# Substitutions in a minibinder against bacterial serine acetyltransferase

The surface that the binder covered on bacterial serine acetyltransferase consisted of a short hydrophobic strand with an exposed backbone edge, together with the loops around it. The binder was a 71-residue miniprotein. All structures and outcomes here came from computational prediction, and none was verified by experiment.

Target sequence: MFDYGLRINHYGTIVVNTKARIGKWCDIHACVNIGESLDKKAPCLGDNCWIGPGAKLFGGITIGNGVMIGAGSVVNKSFTENNITIVGVPARKIKDTGDPYHRV

Starting binder sequence: DSEDYYQFILEDSDYGLTYTVSMKRDSDKTVTATITDSDGNTFYPKLKDVDGDDSDIFNKIMQIIRNRRKQ

Predicted complex (target, then binder):
């Protein structure tokens, strides 16, 4: 890792509301936001999720286990099915396959 | 390990606080965090039994913040 005279600034790149629930073995990438919406609730994610860079998850939604969320996706509704891929603005299911790097 | 520090923001919206979390991995299982709240208070929890995944670190930090609020 090269040095610009300052370390690479990661301040504010990942923002998570303290009401969020995140399962075990999830990968969370840069610029991800997991926050509340007008319902004053925050997302609940299962185990083994892969959350791509720049993804935004909001509100009292539930995400299943082993869900892969494509980079830059906006997730504003629940996807309770396990082992799927969701992508887009707003996110839609695109595959019946989830995180290819299973940890369990 | 390719980075010395990890930073992220926790929004504690019900209490009107924001936490800036900076972390340094000390070993495979141990992370030292510097947590500064939006009121300017800073504390330095040491996280043990961290398995090195991002969600485990976030969950441990969130528990520390929840426990502080009980006081």
């Amino acid at each position: 890792m090269f040095d610009y005279g300052l370390r690479i600034n990661h301040y504010g790149t990942i923002v998570v509301n303290t009401k969020a629930r995140i399962g075990k073995w999830c990968d969370i990438h840069a610029c991800v936001n997991i926050g509340e919406s007008l319902d004053k609730k925050a997302p609940c994610l299962g185990d083994n999720c892969w959350i791509g860079p720049g993804a935004k998850l909001f509100g009292g939604i539930t995400i299943g286990n082993g869900v892969m969320i494509g980079a830059g996706s906006v997730v504003n509704k629940s996807f309770t099915e396990n082992n799927i891929t969701i992508v887009g603005v707003p996110a839609r299911k695109i595959k019946d396959t989830g995180d290819p790097y299973h940890r369990v | 390990d390719s980075e010395d520090y990890y930073q992220f923001i926790l929004e504690d919206s019900d209490y009107g606080l924001t936490y800036t979390v900076s972390m340094k991995r000390d070993s495979d299982k141990t992370v030292t965090a510097t947590i500064t709240d939006s009121d300017g208070n800073t504390f330095y929890p040491k996280l043990k039994d961290v398995d090195g995944d991002d969600s485990d670190i976030f969950n441990k930090i969130m528990q520390i913040i929840r426990n502080r609020r009980k006081q």

In the starting model, the binder's first strand ran alongside the target, with I9 and E11 hydrogen bonding backbone to backbone with target I14, V16 and T18. The binder's helix lay over target V16, T18 and the loop from I22 to I28. Each step below was made on the best design so far, called the parent, and compared with it. Residues belong to the binder unless marked as the target's.

Step 1. Q7->P left predicted affinity about the same. In the loop before the first strand, Q7 had hydrogen bonded to the backbone of target H10 and rested against target H10 and Y11. Proline, which cannot donate a hydrogen bond, only grazed target T13 and I14. The glutamine's contacts therefore seemed dispensable. The starting design remained the parent.

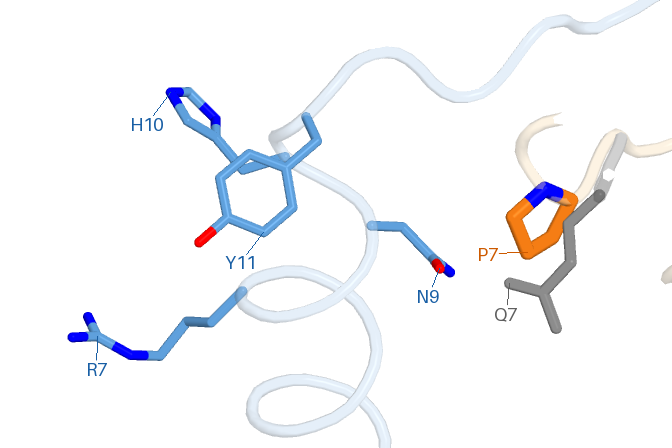
Q7->P near target N9, H10 and Y11, with the old side chain in gray, the new one in orange and target residues in blue. Throughout, dashed lines are the polar contacts of just the one model drawn; a bond that most other predictions lack is treated as absent in the text.

Step 2. Q7->P, F58->I and K70->N together increased predicted affinity. In the helix, F58 had lain against target V16 and I28, whereas the smaller isoleucine met only V16. I9 gained contact with target T13, while P7 and N70 had no lasting contact with the target. A compact branched side chain at 58 may have let the binder settle more closely, although its effect was not isolated. All three substitutions were carried forward in the new parent.

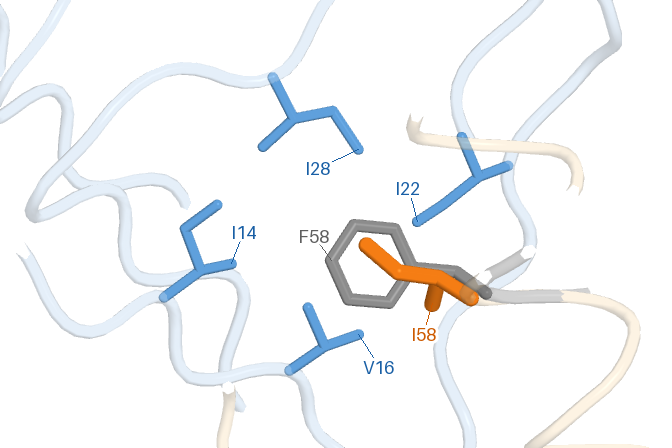
F58->I beside target I14, V16, I22 and I28.

Step 3. With F8->Q, E11->D and D14->E, predicted affinity decreased sharply. On the first strand, glutamine kept little of the contact that F8 had made with target I14, and the shorter D11 no longer lay against target V15. In the following loop, E14 lost the salt bridge that D14 had formed with target K19. The binder also shifted. Preserving charge at 11 and 14 had not preserved their contacts, and the variant was dropped.

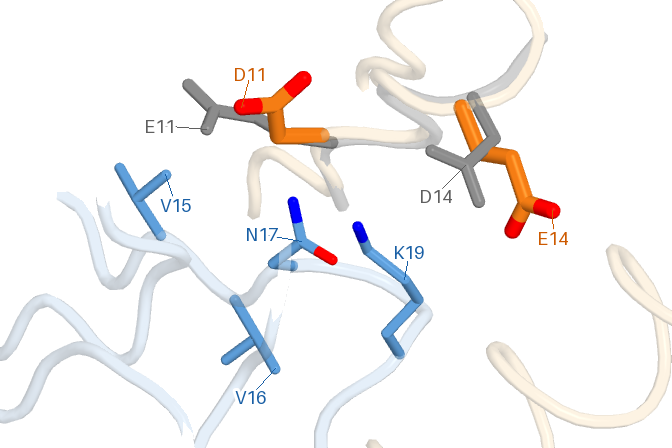
E11->D and D14->E with target V15, V16, N17 and K19.

Step 4. Combining I9->K, I58->L and N59->F caused a large decrease in predicted affinity. K9 retained the backbone pairing and the contacts with target T13 and V15, but brought a charge to a largely nonpolar patch. L58 only brushed target V16, and F59 could not replace the asparagine's hydrogen bond to the backbone of target I22. D54 also lost its hold on target I28. Any of these could have contributed, and the parent was kept.

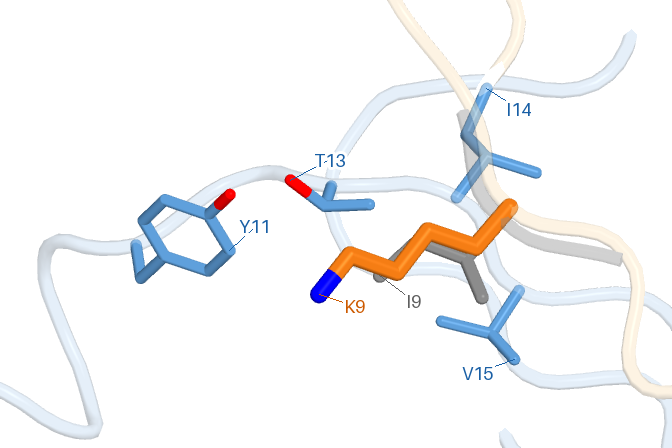
I9->K beside target Y11, T13, I14 and V15.

Step 5. Predicted affinity decreased with S2->A, F8->A and D54->A. Position 2 had no stable target contact before or after, and A8 still reached target I14. In the helix, D54 had rested on target I28 and hydrogen bonded to its backbone, while A54 made no lasting contact and the binder moved. These losses, or the smaller side chain at 8, may have outweighed any relief from removing a negative charge near target D27. The parent stood.

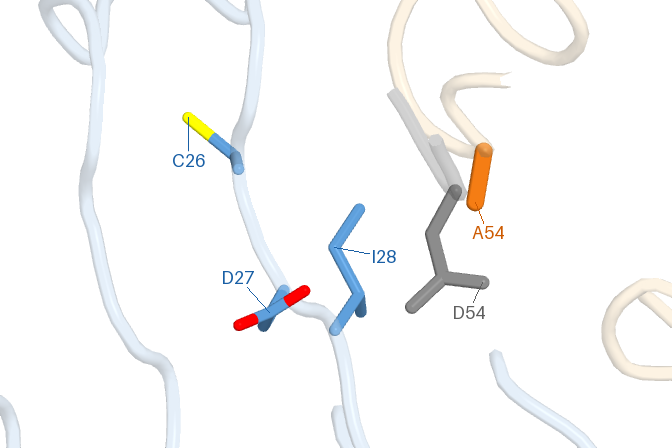
D54->A next to target C26, D27 and I28.

Step 6. The set F8->M, L10->Q and S55->Y lowered predicted affinity greatly. M8 still met target I14, but polar Q10 gave up most of the leucine's contact with target V16. S55 had hydrogen bonded to the backbone of target G23, W25 and C26, whereas tyrosine merely leaned on C26 and was probably too bulky for that loop. The binder shifted, gaining some hydrophobic contact through I58 and M62 but parting D53 from target W25. Nothing was retained.

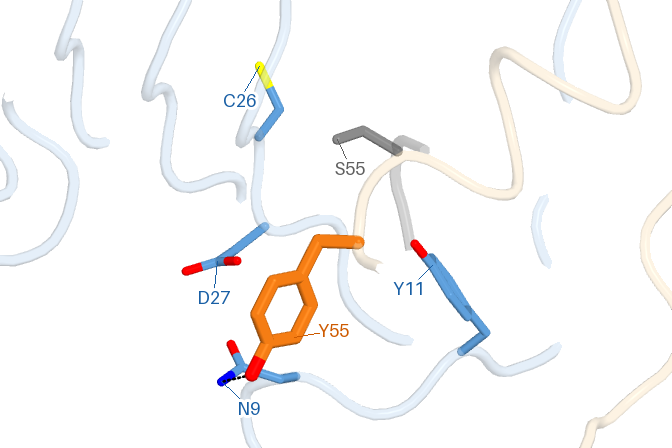
S55->Y near target N9, Y11, C26 and D27, with the old binder superimposed on the new pose.

Step 7. After I9->T, E11->H and D54->E, predicted affinity was much lower. The backbone pairing between the strands survived, but T9 lost contact with target T13 and H11 with target V15. The longer E54 did not reproduce the aspartate's contacts with target I28, and D12 left target T18 as the binder moved. Backbone pairing apparently needed support from well-fitted side chains. The parent was unchanged.

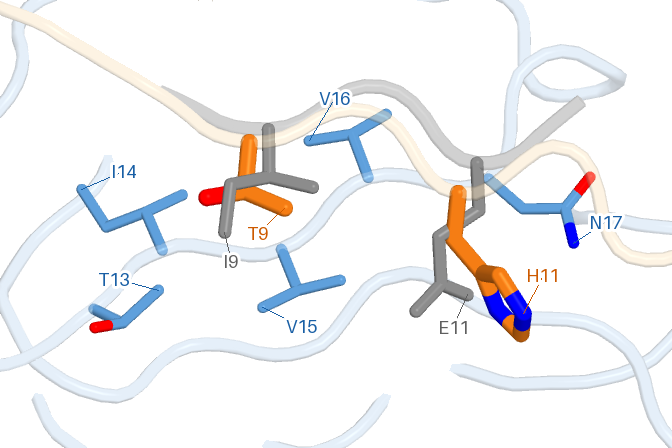
E11->H and I9->T along target T13 to N17.

Step 8. L10->K alone produced a steep decrease in predicted affinity. L10 had projected from the first strand onto target V16, and with lysine the binder could no longer be placed reliably on the target. Burying a charged group against valine is costly, so the likely explanation was that position 10 needed a hydrophobic side chain. This agreed with the weakened contact of Q10 in step 6. Leucine stayed.

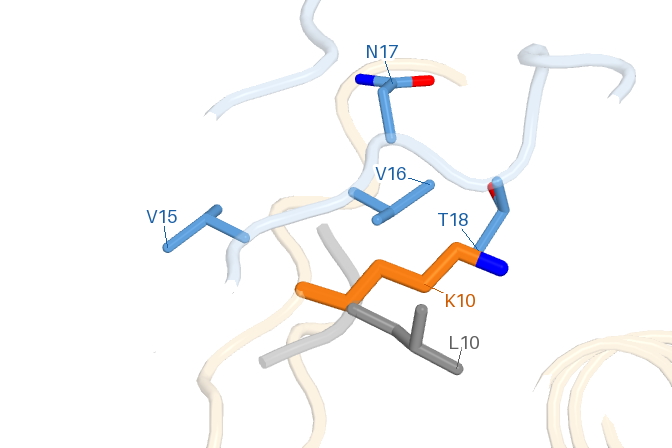
L10->K near target V15 to T18, with the variant superimposed on the parent's pose.

Step 9. F8->Y, L10->D and D12->E also came as a set, and predicted affinity fell steeply. In the parent, these strand positions had met target I14, V16 and T18, respectively. The variant's placement was too uncertain for new contacts to be read. Given step 8, a charge at position 10 was the leading suspect, though the other substitutions could have added to the loss. The set was discarded.

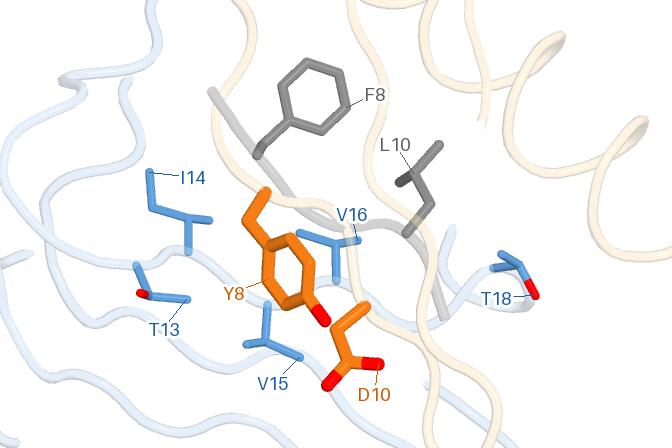
F8->Y and L10->D with target T13, I14, V15, V16 and T18.

Step 10. The substitutions F8->Y, E11->R and I58->T decreased predicted affinity by a wide margin. Y8 still lay against target I14, but R11 lost the contact with target V15, and the more polar T58 no longer engaged target V16. The binder shifted, and D54 lost its hydrogen bond to target I28. New contacts with target W25 and I22 seemingly could not make up for poorer coverage of the valines. The parent was retained.

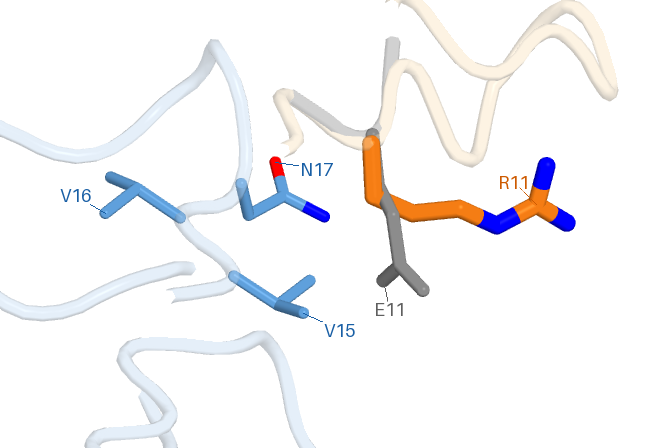
E11->R beside target V15, V16 and N17.

Step 11. When D12->N, D53->K and M62->I were made, predicted affinity dropped heavily. D12 had hydrogen bonded to target T18 and rested against it, while asparagine made only glancing contact. In the loop before the helix, K53 stayed on target W25 and removed a like-charge pairing with target D27. I62 still touched target T18. The lost hydrogen bond may have mattered, but the contacts did not fully explain so large a decrease. The variant was set aside.

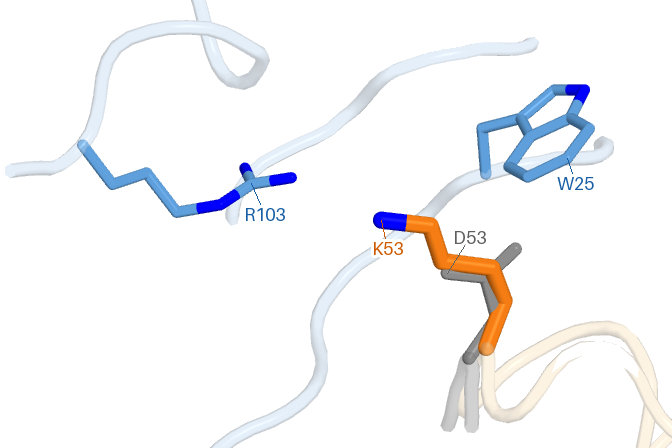
D53->K near target W25 and R103.

Step 12. E11->Q made no appreciable difference to predicted affinity. Glutamine, almost identical to glutamate in shape, kept the contact with target V15 and the backbone pairing with target V16 and T18. Backbone hydrogen bonds from position 11 to target N17 and from S55 to target C26 were lost at no evident net cost. Shape thus appeared to matter more than charge here. The parent kept E11.

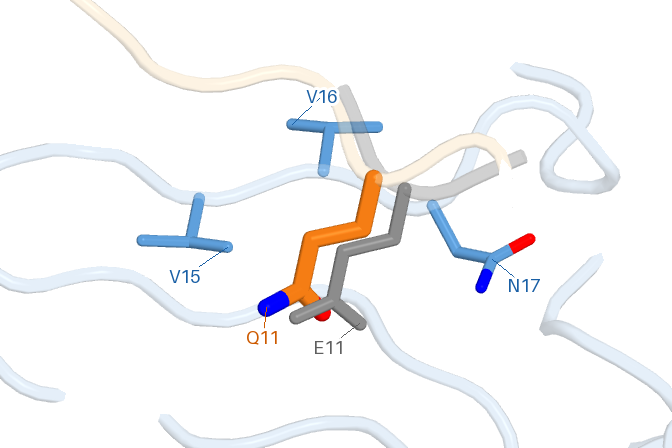
E11->Q beside target V15, V16 and N17.

Step 13. D53->S increased predicted affinity. Serine preserved the contact with target W25 while removing a negative charge close to target D27, so reduced repulsion was the likely reason. K53 had removed that charge too in step 11, but its greater length, its positive charge or the accompanying substitutions may have masked any benefit. The S53 design became the parent.

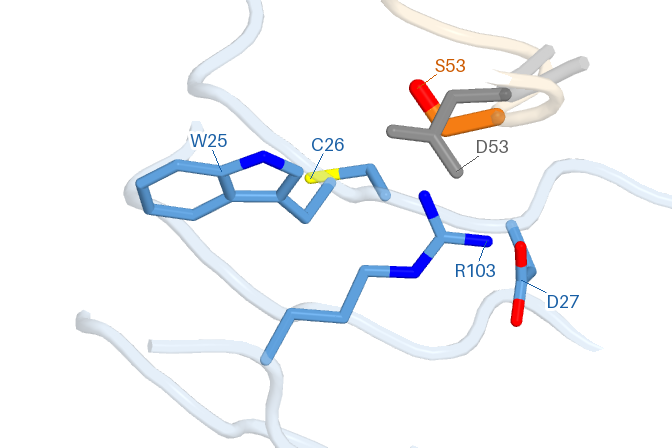
D53->S among target W25, C26, D27 and R103.

Step 14. With N59->A, predicted affinity decreased. The asparagine had reached from the helix to hydrogen bond with the backbone of target I22, and alanine had neither the length nor the polar group to do so. M62 gained contact with target V16, apparently without compensating. This single substitution suggested that the hydrogen bond, also lost in step 4, was useful. N59 was kept.

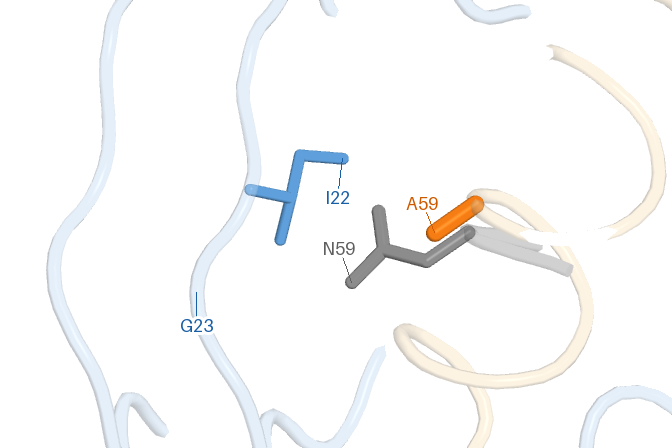
N59->A next to target I22 and G23.

Step 15. D26->E had essentially no effect on predicted affinity. This position lay on the binder's second strand, and neither side chain made lasting contact with the target. Lengthening an acidic residue away from the interface would be expected to change little. The substitution was not adopted.

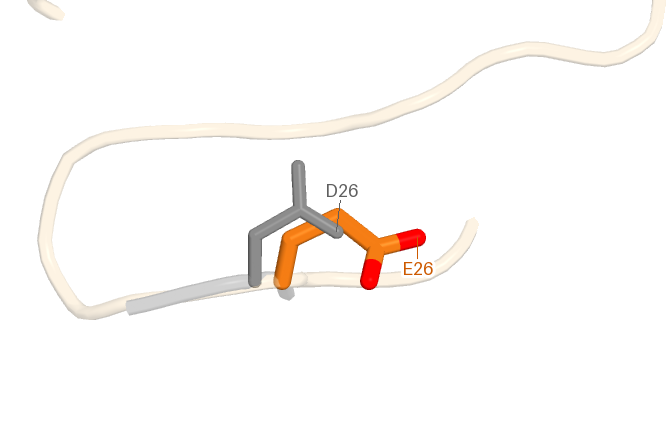
D26->E, with no target residue near enough to be shown.

Step 16. Following K60->R, predicted affinity held steady. Although position 60 belonged to the helix that covered the target, neither lysine nor arginine engaged the target, and the positive charge was conserved. Unlike its neighbor N59, this residue seemed to have no direct role at the interface. The parent kept K60.

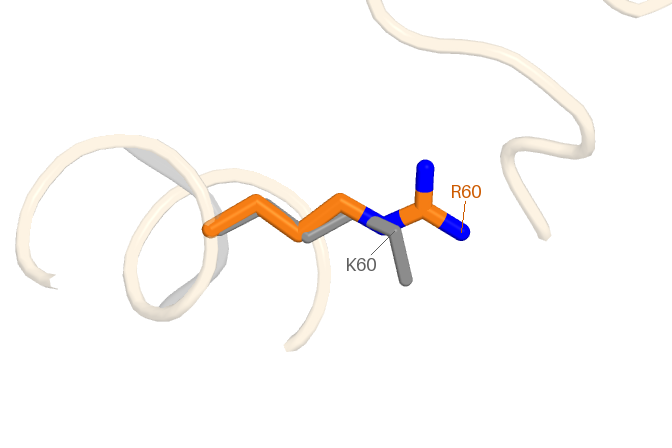
K60->R, with no target residue in range of the close-up.

Step 17. Introducing E11->A, D51->E and I58->V decreased predicted affinity. A11 kept the backbone pairing but was too short to cover target V15, and V58 only skimmed target V16 and I28. E51 lost the hydrogen bond that the backbone of D51, in a loop, had made with target R103. S53 gained hydrogen bonds to the backbone of target W25 and C26, which apparently did not offset these losses. The parent stayed in place.

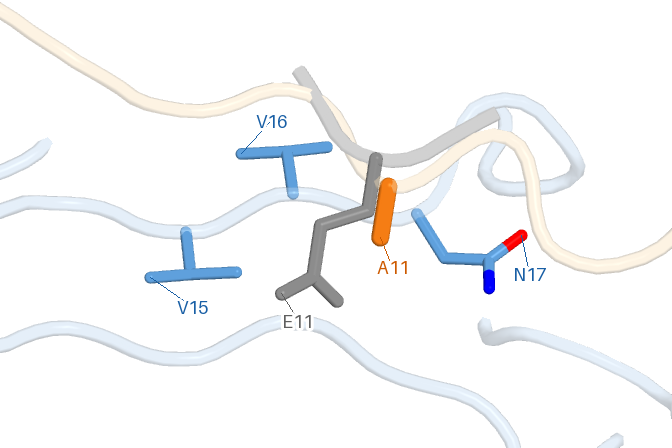
E11->A beside target V15, V16 and N17.

Step 18. M62->Y lowered predicted affinity. Both side chains lay against target T18, but with tyrosine present, R66, one helical turn away, lost its hydrogen bond to the backbone of that residue. The rigid ring may have crowded a space that flexible, unbranched methionine fitted more easily. M62 was retained.

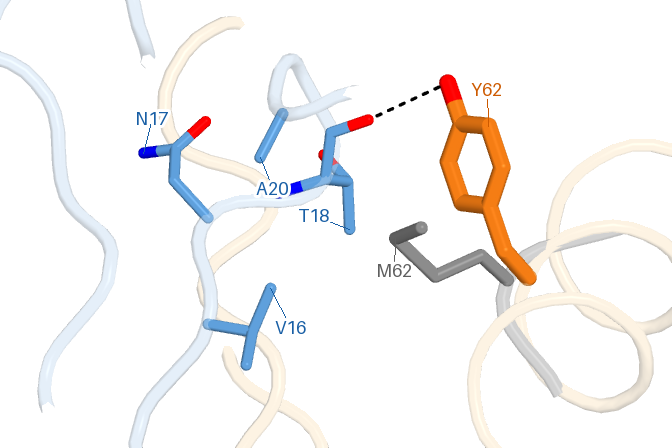
M62->Y near target V16, N17, T18 and A20.

Step 19. Predicted affinity decreased on combining P7->L, E11->D and S13->A. L7 found a new contact with target N9, but D11 again failed to cover target V15. In the loop after the strand, S13 had hydrogen bonded to target N17 and E36, which alanine could not do without a hydroxyl. Either loss could have accounted for the result, and the variant was not kept.

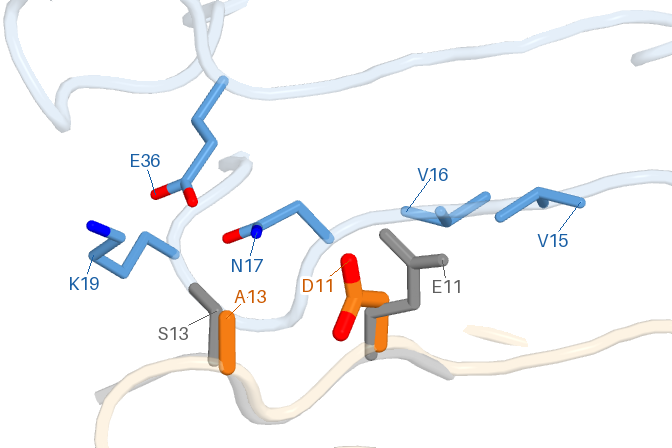
E11->D and S13->A with target V15, V16, N17, K19 and E36.

The best design overall came from step 13 and carried Q7->P, D53->S, F58->I and K70->N. Its interface was modelled with confidence, and its predicted affinity was far higher than that of the starting binder.

Final binder sequence: DSEDYYPFILEDSDYGLTYTVSMKRDSDKTVTATITDSDGNTFYPKLKDVDGSDSDIINKIMQIIRNRRNQ

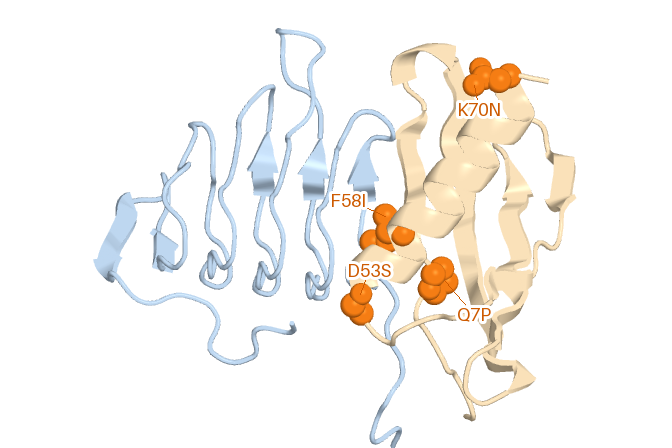
The final complex, with the target in pale blue, the binder in pale orange and the side chains that differ from the start as orange spheres.

For this target, the predictions favored a binder strand paired with the backbone of target I14, V16 and T18 and backed by hydrophobic side chains. The clearest case was L10 on target V16, supported by F8 and I9 on the neighboring target residues. Position 11 suited glutamate or glutamine, which both covered target V15. D12, S13 and D14 supplied polar contacts with target T18, N17, E36 and K19, though none was varied alone.

In and around the helix, the predictions favored a small neutral residue at 53, asparagine at 59 to bond with the backbone of target I22, and methionine at 62, with R66 reaching the backbone of target T18. The best design also used D54 and a small S55 to bond with the target loop's backbone, and isoleucine at 58 against target V16, all supported only by combined substitutions. The main things to avoid were a charge at 10, an acidic residue at 53, loss of the amide at 59 and a bulky ring at 62 or, less certainly, at 55.